The target is [ribosomal protein bS18]-alanine N-acetyltransferase from Bacillota, an enzyme that acetylates the N-terminus of ribosomal protein bS18. The site spans several of its strands and the helices and loops around them, mixing aromatic, aliphatic and charged side chains.

Target sequence: MIFKEMKDTDLVRVLELEQACFKQPWLEKDCLYELNENPFSHGWILLDEDTIVGYAFLWETFEMAQLARIGVDPNLRKRGYGKELMMYLFDRAREVACEYMTLEVRASNEAALNLYQKMGFIQVNVSKSYYPDGEDAIVMTLAL

Starting minibinder, 64 residues: MKTNYEIMRGAISEVLKRFMAGDGTFTEEEVEAIIEKHADDVEPVLDEVLEIVKNLEKHREPAI

Structure prediction before any mutation:
């Protein structure tokens, strides 16, 4: 497994994963904004045997990291890629002295909730009607 | 003498703390007030901070 900083040339595959992972995928312009225009955003890719199998966008400020987006190829589930990518992102955030990582997750996404809880995230809030379809987000945090 | 980058970093850190508290959107007036905590003059950074906040208000969602 190899982790690399995302580049514009990775976006063909990242956008394929967006389409596979999300009902409302980000557009190319959204990814390009995060890579090139948001100074606090960092894109990361996970490769296994030269194939991009996962990606993330992580925002880093003084003490706060925000997991803005994370996706793993849905055809490659239950292989530990999500956990490995999350562990790598913890290390990125620690290296820049972030004290906390936060994320939002759909209240209905039991698989992600279970993974985050196993990794030590705790629920700290609910963001009501956060998602476009009106679903609430569970707000979770991890002390780094 | 903070740089524009340092002012923006402080403002965005505050926005992220408010997301953790359950806030999901911000008015321009709220963003100005946040910037004013970090700088006497908001003008040099306001438009860029507003654009970053607007892009932060997009859906934050995992698929793992």
């Amino acid at each position: 497994m190899i982790f690399k900083e995302m580049k514009d040339t990775d976006l063909v595959r990242v956008l394929e994963l967006e389409q596979a992972c999300f009902k409302q995928p980000w557009l190319e312009k959204d990814c390009l904004y995060e890579l090139n225009e948001n100074p606090f955003s960092h894109g990361w890719i996970l490769l296994d045997e030269d194939t991009i199998v996962g990606y993330a966008f992580l925002w880093e400020t003084f003490e706060m990291a925000q997991l803005a987006r994370i996706g793993v190829d849905p055809n490659l589930r239950k292989r530990g890629y999500g956990k490995e990518l999350m562990m790598y992102l913890f290390d990125r955030a620690r290296e820049v002295a972030c004290e906390y990582m936060t994320l939002e997750v759909r209240a209905s996404n039991e698989a992600a909730l279970n993974l985050y809880q196993k990794m030590g995230f705790i629920q700290v809030n609910v963001s009501k009607s956060y998602y476009p379809d009106g679903e609430d987000a569970i707000v979770m945090t991890l002390a780094l | 003498m903070k740089t524009n980058y340092e002012i923006m970093r402080g403002a965005i850190s505050e926005v992220l703390k408010r997301f953790m508290a359950g806030d999901g959107t911000f008015t321009e007036e709220e963003v100005e007030a946040i910037i004013e905590k970090h700088a006497d003059d908001v003008e040099p950074v306001l438009d860029e901070v507003l654009e970053i906040v607007k892009n932060l208000e997009k859906h934050r969602e995992p698929a793992i």

All structures and outcomes here come from a computer model's assessment of the interface, and none is measured.

The binder starts with its first and third helices against target Y33, F40, W59 and their neighbors, while its tail, residues 58 to 64, runs past target Y130 toward I70 and Y116. Each round mutates the parent, meaning the best binder so far, and is compared with it.

Round 1 pairs R9E with N55D, and predicted binding is stronger. Binder E9 keeps the arginine's packing on target F40, T61 and F62 and adds a hydrogen bond to the F62 backbone. Binder D55 still rests on target Y33, though close to the like-charged E34. The new bond may outweigh that repulsion, but neither mutation is tested alone. Both carry forward.

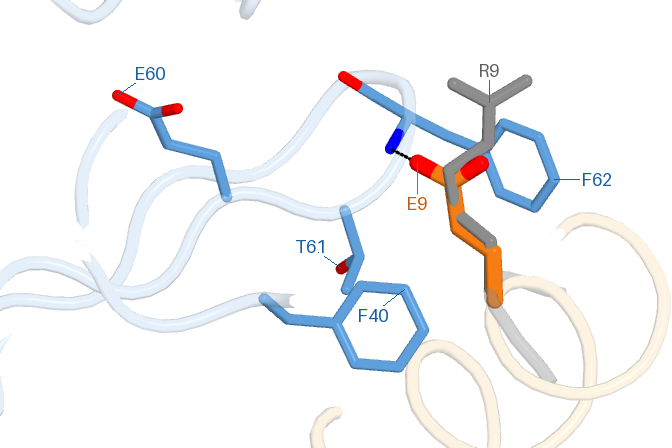
R9E beside target F40, T61 and F62, with the old side chain gray, the new one orange and target residues blue. Dashes in these pictures mark polar contacts in a single prediction; the text goes by what most predictions agree on, which may be fewer bonds.

Round 2 tries D55L, which is predicted to impair binding severely. Leucine removes the charge near target E34, yet the model can no longer place the binder reliably, so there are no new contacts to read. A polar side chain may suit this spot beside target Y33 and E34 better. The parent keeps D55.

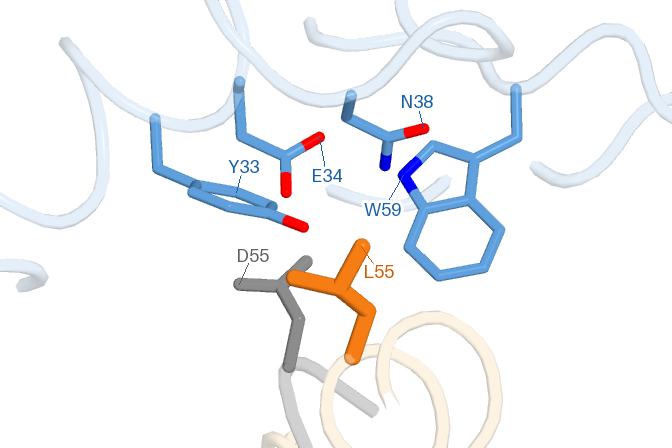
D55L with target Y33, E34, N38 and W59.

In round 3, R60I leaves predicted binding about the same. The arginine lies along target W59, Q66 and A68, its backbone hydrogen bonding to Y130 and Y131, whereas isoleucine only packs against Y131. Binder H59 picks up target W59 and A68, which may compensate. R60 stays.

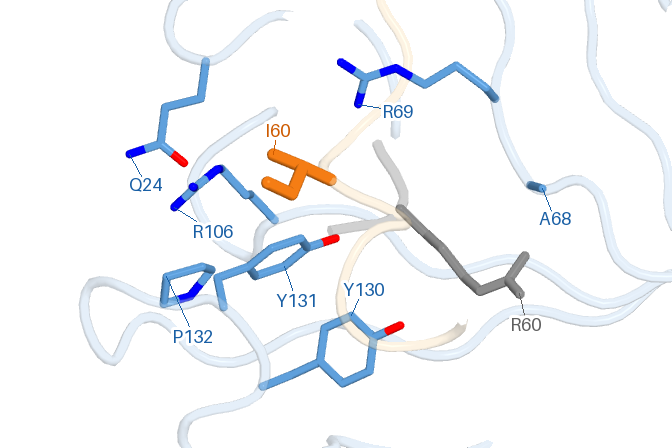
R60I near target A68, Y130 and Y131.

Round 4 makes P62A, and the predicted effect is positive. Proline touches target V105 and Y116 and has a backbone bond to N109. Alanine sits against target L103 and Y116 and forms a backbone-to-backbone hydrogen bond with E104. Proline lacks an amide hydrogen and restricts the chain, so replacing it plausibly helps this strand pair with the target, even though binder A63 loses its bond to target V72. A62 joins the parent.

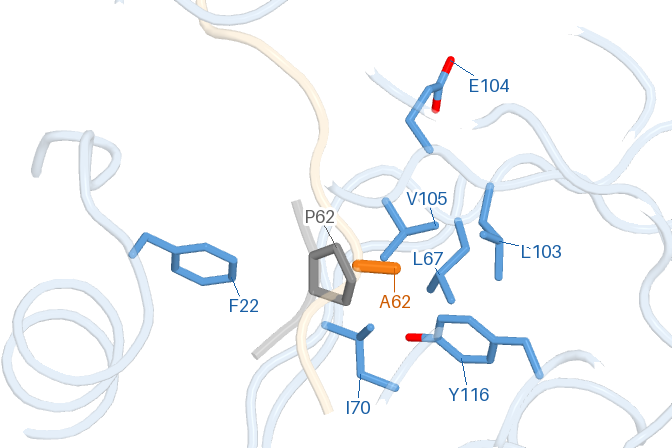
P62A among target L103, E104, V105 and Y116.

With G24Q in round 5, the design is more likely to bind, by the model. Glycine makes no lasting contact from this binder loop, while glutamine hydrogen bonds to the backbone of target K128 and leans on Y130. Its length and polar tip probably let it extend the interface. Q24 is kept.

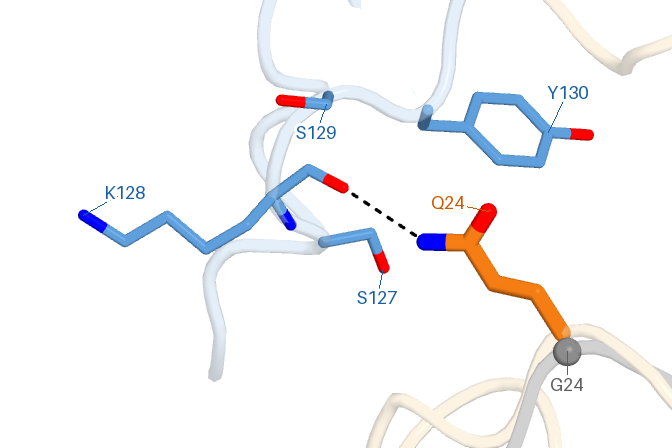
G24Q next to target S127, K128, S129 and Y130.

Round 6 combines Y5A and E61V, and predicted binding is far weaker. Alanine gives up the tyrosine's packing on target P39 and F40. Valine still touches target F22 and Y131, but loses the glutamate's salt bridge to R106 and its backbone pairing with A68 and I70. Either loss could account for the drop, and both mutations are discarded.

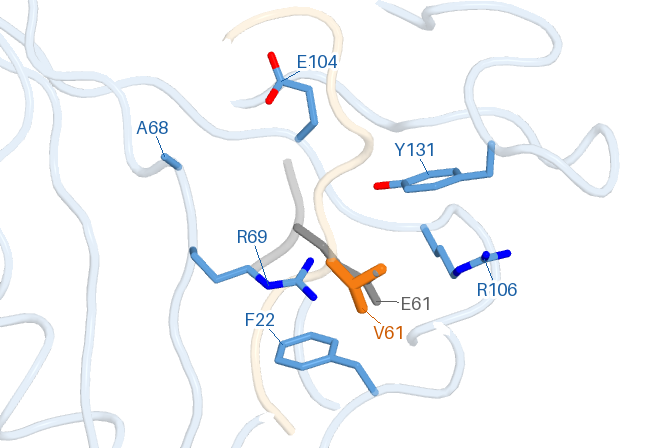
E61V with target F22, A68, R106 and Y131.

Round 7 brings M8V, M20I, I52F and D55E, and the variant is inferior by the score. Binder V8 still meets target F40, and binder I20 trades target M64 for V139. Binder E55 stays on target Y33, with its charge now near D30. Binder F52 retains target N38 and W59 but loses P39, F40 and a backbone bond to Y33. The ring may fit poorly where isoleucine sat, though the four effects cannot be separated. None is kept.

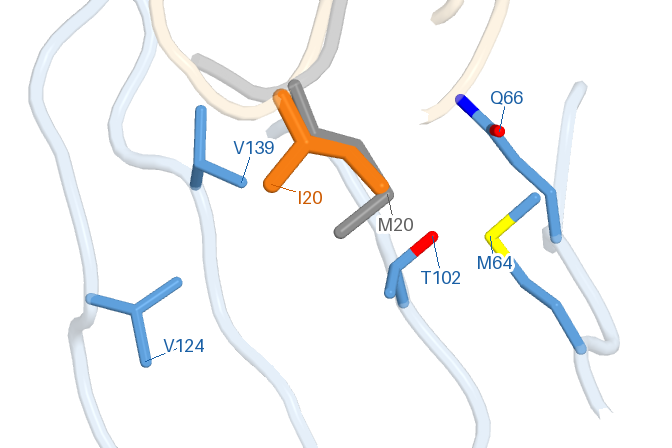
M20I near target M64, T102 and V139.

Round 8 tests M20V, Q24K, H59N and E61D, with an essentially neutral predicted effect. Binder V20 preserves the methionine's contacts, and binder K24 hydrogen bonds to target S127 in place of K128. Binder N59 keeps its backbone bonds to target W26 and R69 but leaves Y130. Binder D61 holds the salt bridge to target R106 while losing the pairing with I70. Largely conserved chemistry may explain the tie, and the parent stands.

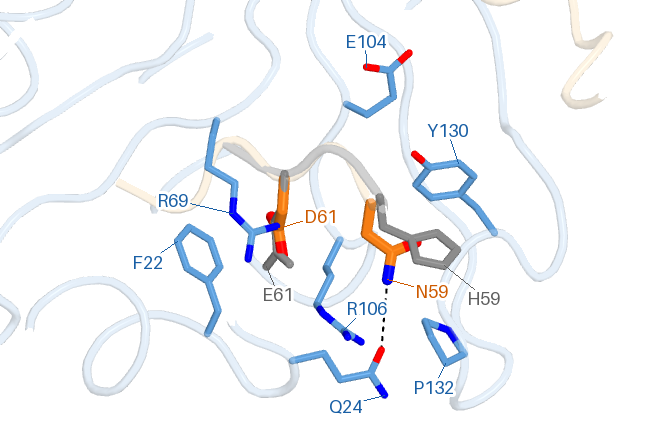
E61D and H59N with target F22, R69, R106, Y130 and P132.

In round 9, I12A and R60K together make the design much less likely to bind, by the model. Binder A12 still touches target F40, and binder K60 keeps most of the arginine's contacts and adds a salt bridge to target E104, so the local contacts explain little. Elsewhere, binder L16, A21 and Q24 each lose an interaction. Since position 60 tolerates isoleucine, I suspect that the smaller residue at 12 unsettles the first helix, but that is untested. Neither carries forward.

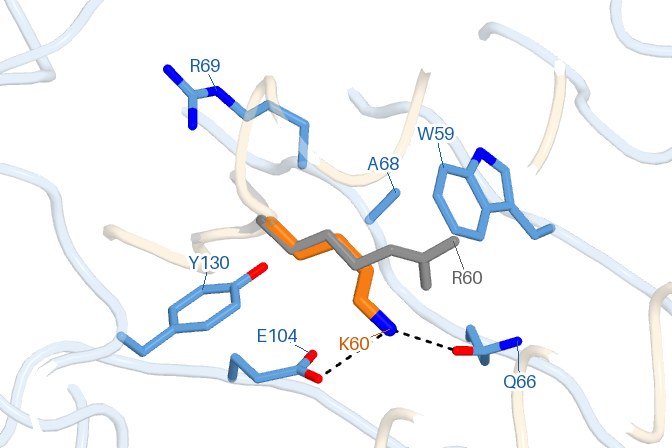
R60K among target W59, Q66, A68 and E104.

Round 10 takes M20V alone, and the score is about level. Valine packs against target M64 and T102 and keeps the backbone bond to N125, just as methionine does. A shorter hydrophobic side chain appears sufficient here. The parent is unchanged.

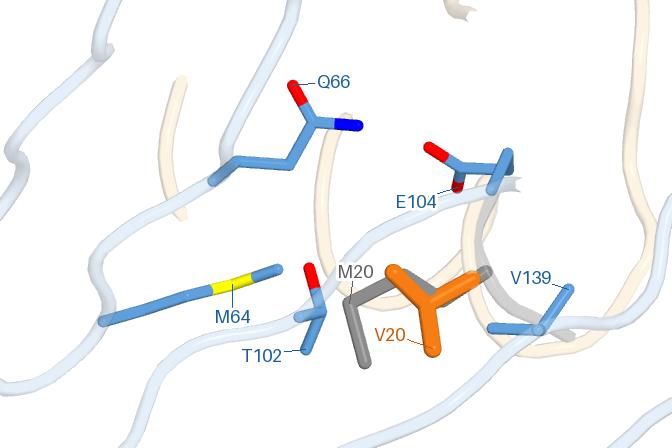
M20V beside target M64, T102 and V139.

Round 11 combines S13H, M20V, H59N and I64L, and is predicted to improve binding. Where serine touches only target F62, binder H13 spreads across T61, F62 and E63 and hydrogen bonds to that glutamate. Binder V20 and N59 keep most of their predecessors' contacts. Binder L64 occupies the same largely hydrophobic pocket as isoleucine, lined by target I70, V72, G82, M86, L115 and Y116. Binder F19 also gains contact with target E104, and binder D55 a hydrogen bond to target N38. The histidine is a plausible contributor, but no variant isolates it. All four enter the parent.

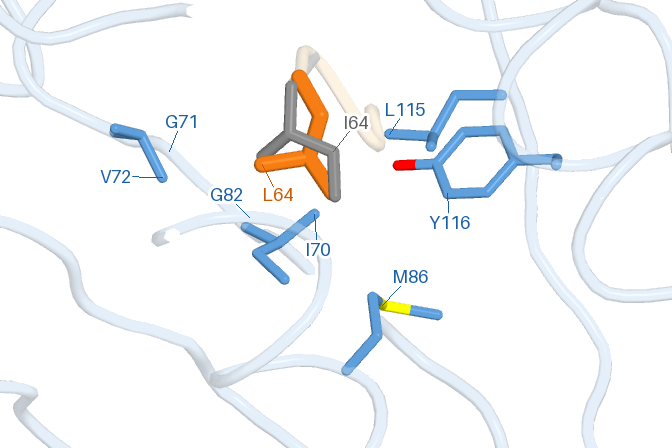
I64L surrounded by target I70, V72, M86, L115 and Y116.

For round 12, the mutations are V20Y, A21H, E48V and L64H, and the predicted effect is strongly negative. No dependable bound arrangement emerges, so any explanation rests on the parent's contacts. Binder H64 would put a polar ring in the hydrophobic pocket, and binder Y20 and H21 could crowd target M64, T102 and N125. Binder E48 only grazes the target to begin with. The whole set is dropped.

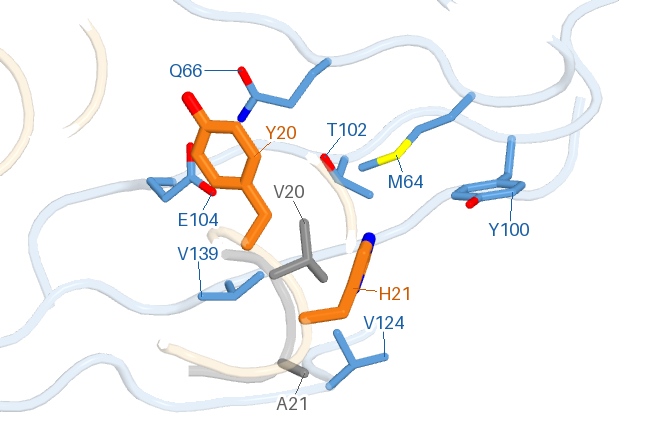
V20Y and A21H, laid onto the parent's pose, near target M64, Y100, T102 and V139.

Round 13 introduces M8D, I12L, H13F and A62V, giving a variant that is far inferior by the score. Again the model cannot settle on a complex. Binder D8 would bring a charge against target F40, and binder L12 would reshape the packing on target F40 and W59. Phenylalanine cannot make the histidine's hydrogen bond to target E63, and valine may crowd the paired strand. The cause is unresolved, and none is retained.

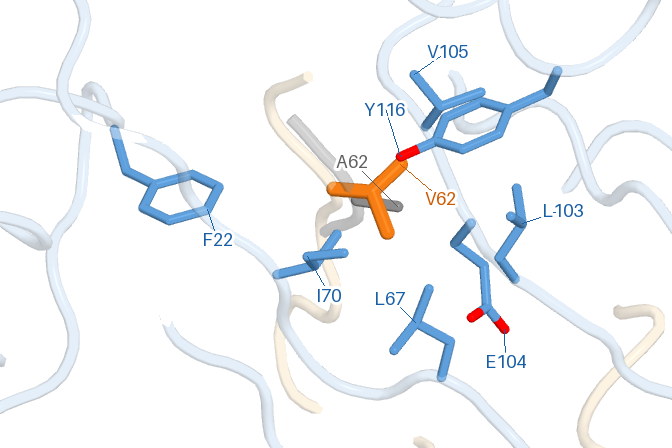
A62V with target L103, E104 and Y116.

Round 14 makes H13S, L16T, F19N and E61D, and predicted binding is weaker. Binder S13 loses target T61 and E63, and binder T16 loses target Q66. Binder N19 hardly reaches the surface, whereas phenylalanine lies against target E104 and Y130. Binder D61 again keeps the salt bridge to target R106 without the I70 pairing. Because E61D is also part of the neutral set in round 8, thinner packing along the first helix seems the likelier cause. The parent stays.

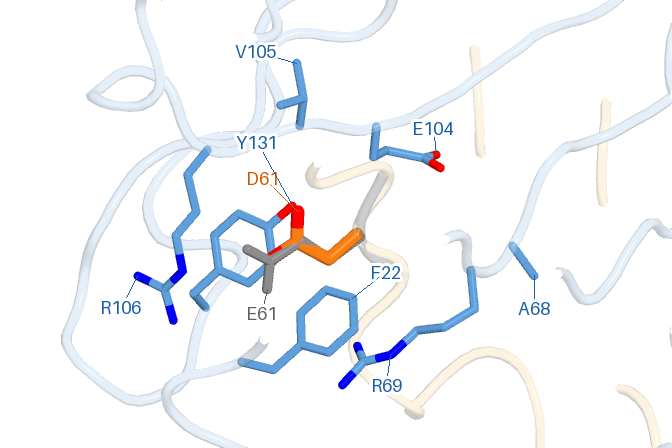
E61D near target F22, A68, R106 and Y131.

A62G, in round 15, makes little difference to predicted binding. Glycine gives up the alanine's contacts with target L103, E104 and Y116 and bonds through its backbone to N109. Meanwhile binder A63 regains its pairing with target V72, so a shift of the tail may offset the losses. A62 remains.

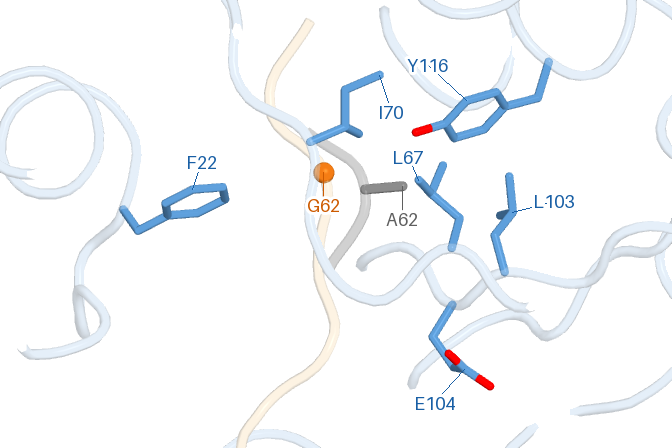
A62G beside target I70, L103, E104 and Y116.

Round 16 tries A63L, and the design is about as likely to bind as the parent, by the model. Leucine keeps the alanine's contact with target F22 and its backbone pairing with I70, and also reaches C21 and R77. Any benefit may be cancelled elsewhere, as binder K17 loses its salt bridge to target E63. The mutation is not adopted.

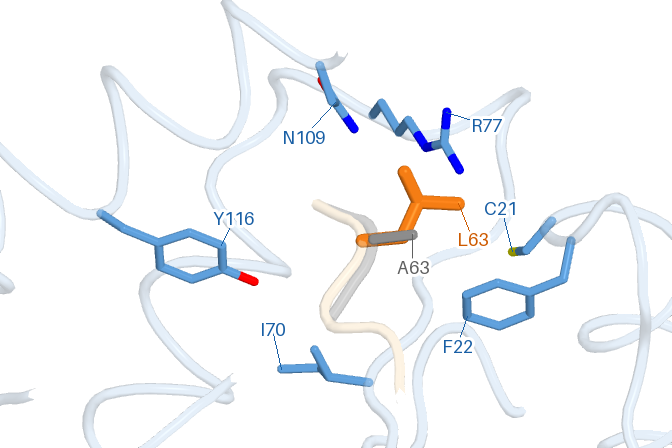
A63L with target C21, F22, I70 and R77.

The best design overall is the one from round 11, with predicted binding far stronger than that of the start and a confidently modelled interface. It carries R9E, S13H, M20V, G24Q, N55D, H59N, P62A and I64L.

Final sequence: MKTNYEIMEGAIHEVLKRFVAGDQTFTEEEVEAIIEKHADDVEPVLDEVLEIVKDLEKNREAAL

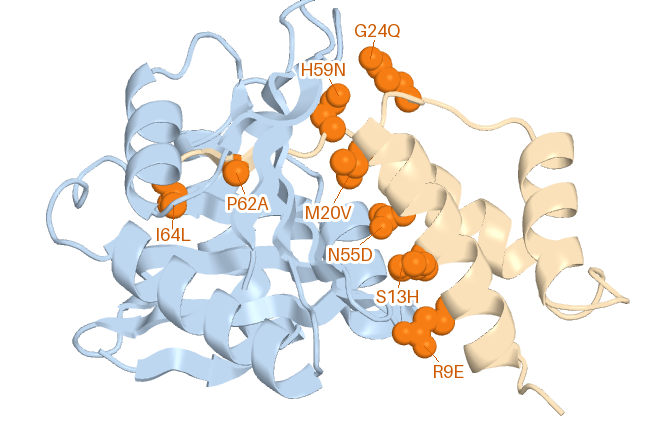
The whole final complex, with the target pale blue, the binder pale orange and side chains that differ from the start as orange spheres.

Against this target, the predictions favor a first helix with a substantial hydrophobic face. Binder Y5, M8 and I12 cover target F40, binder L16 meets target W59 and M64, and binder F19 meets target Y130, with either methionine or valine serving at 20. Polar residues border that face: binder E9 and Q24 bond to the target backbone, and binder H13 and K17 engage target E63. On the third helix, the favored combination is isoleucine at 52 and a small polar residue at 55. Many of these preferences rest on grouped mutations or on contacts alone.

In the binder's tail, the predictions favor a backbone free to pair with the target's strands, an acidic residue at 61 facing target R106, alanine or glycine at 62, and leucine or isoleucine at 64 for the hydrophobic pocket. Binder positions 60 and 63 each tolerate the aliphatic replacement tried. The clearest things to avoid are leucine at 55 and proline at 62. More tentatively, the model disfavors trimming the first helix's hydrophobic side chains, removing the acid at 61, or placing charged or polar groups at 8 and 64.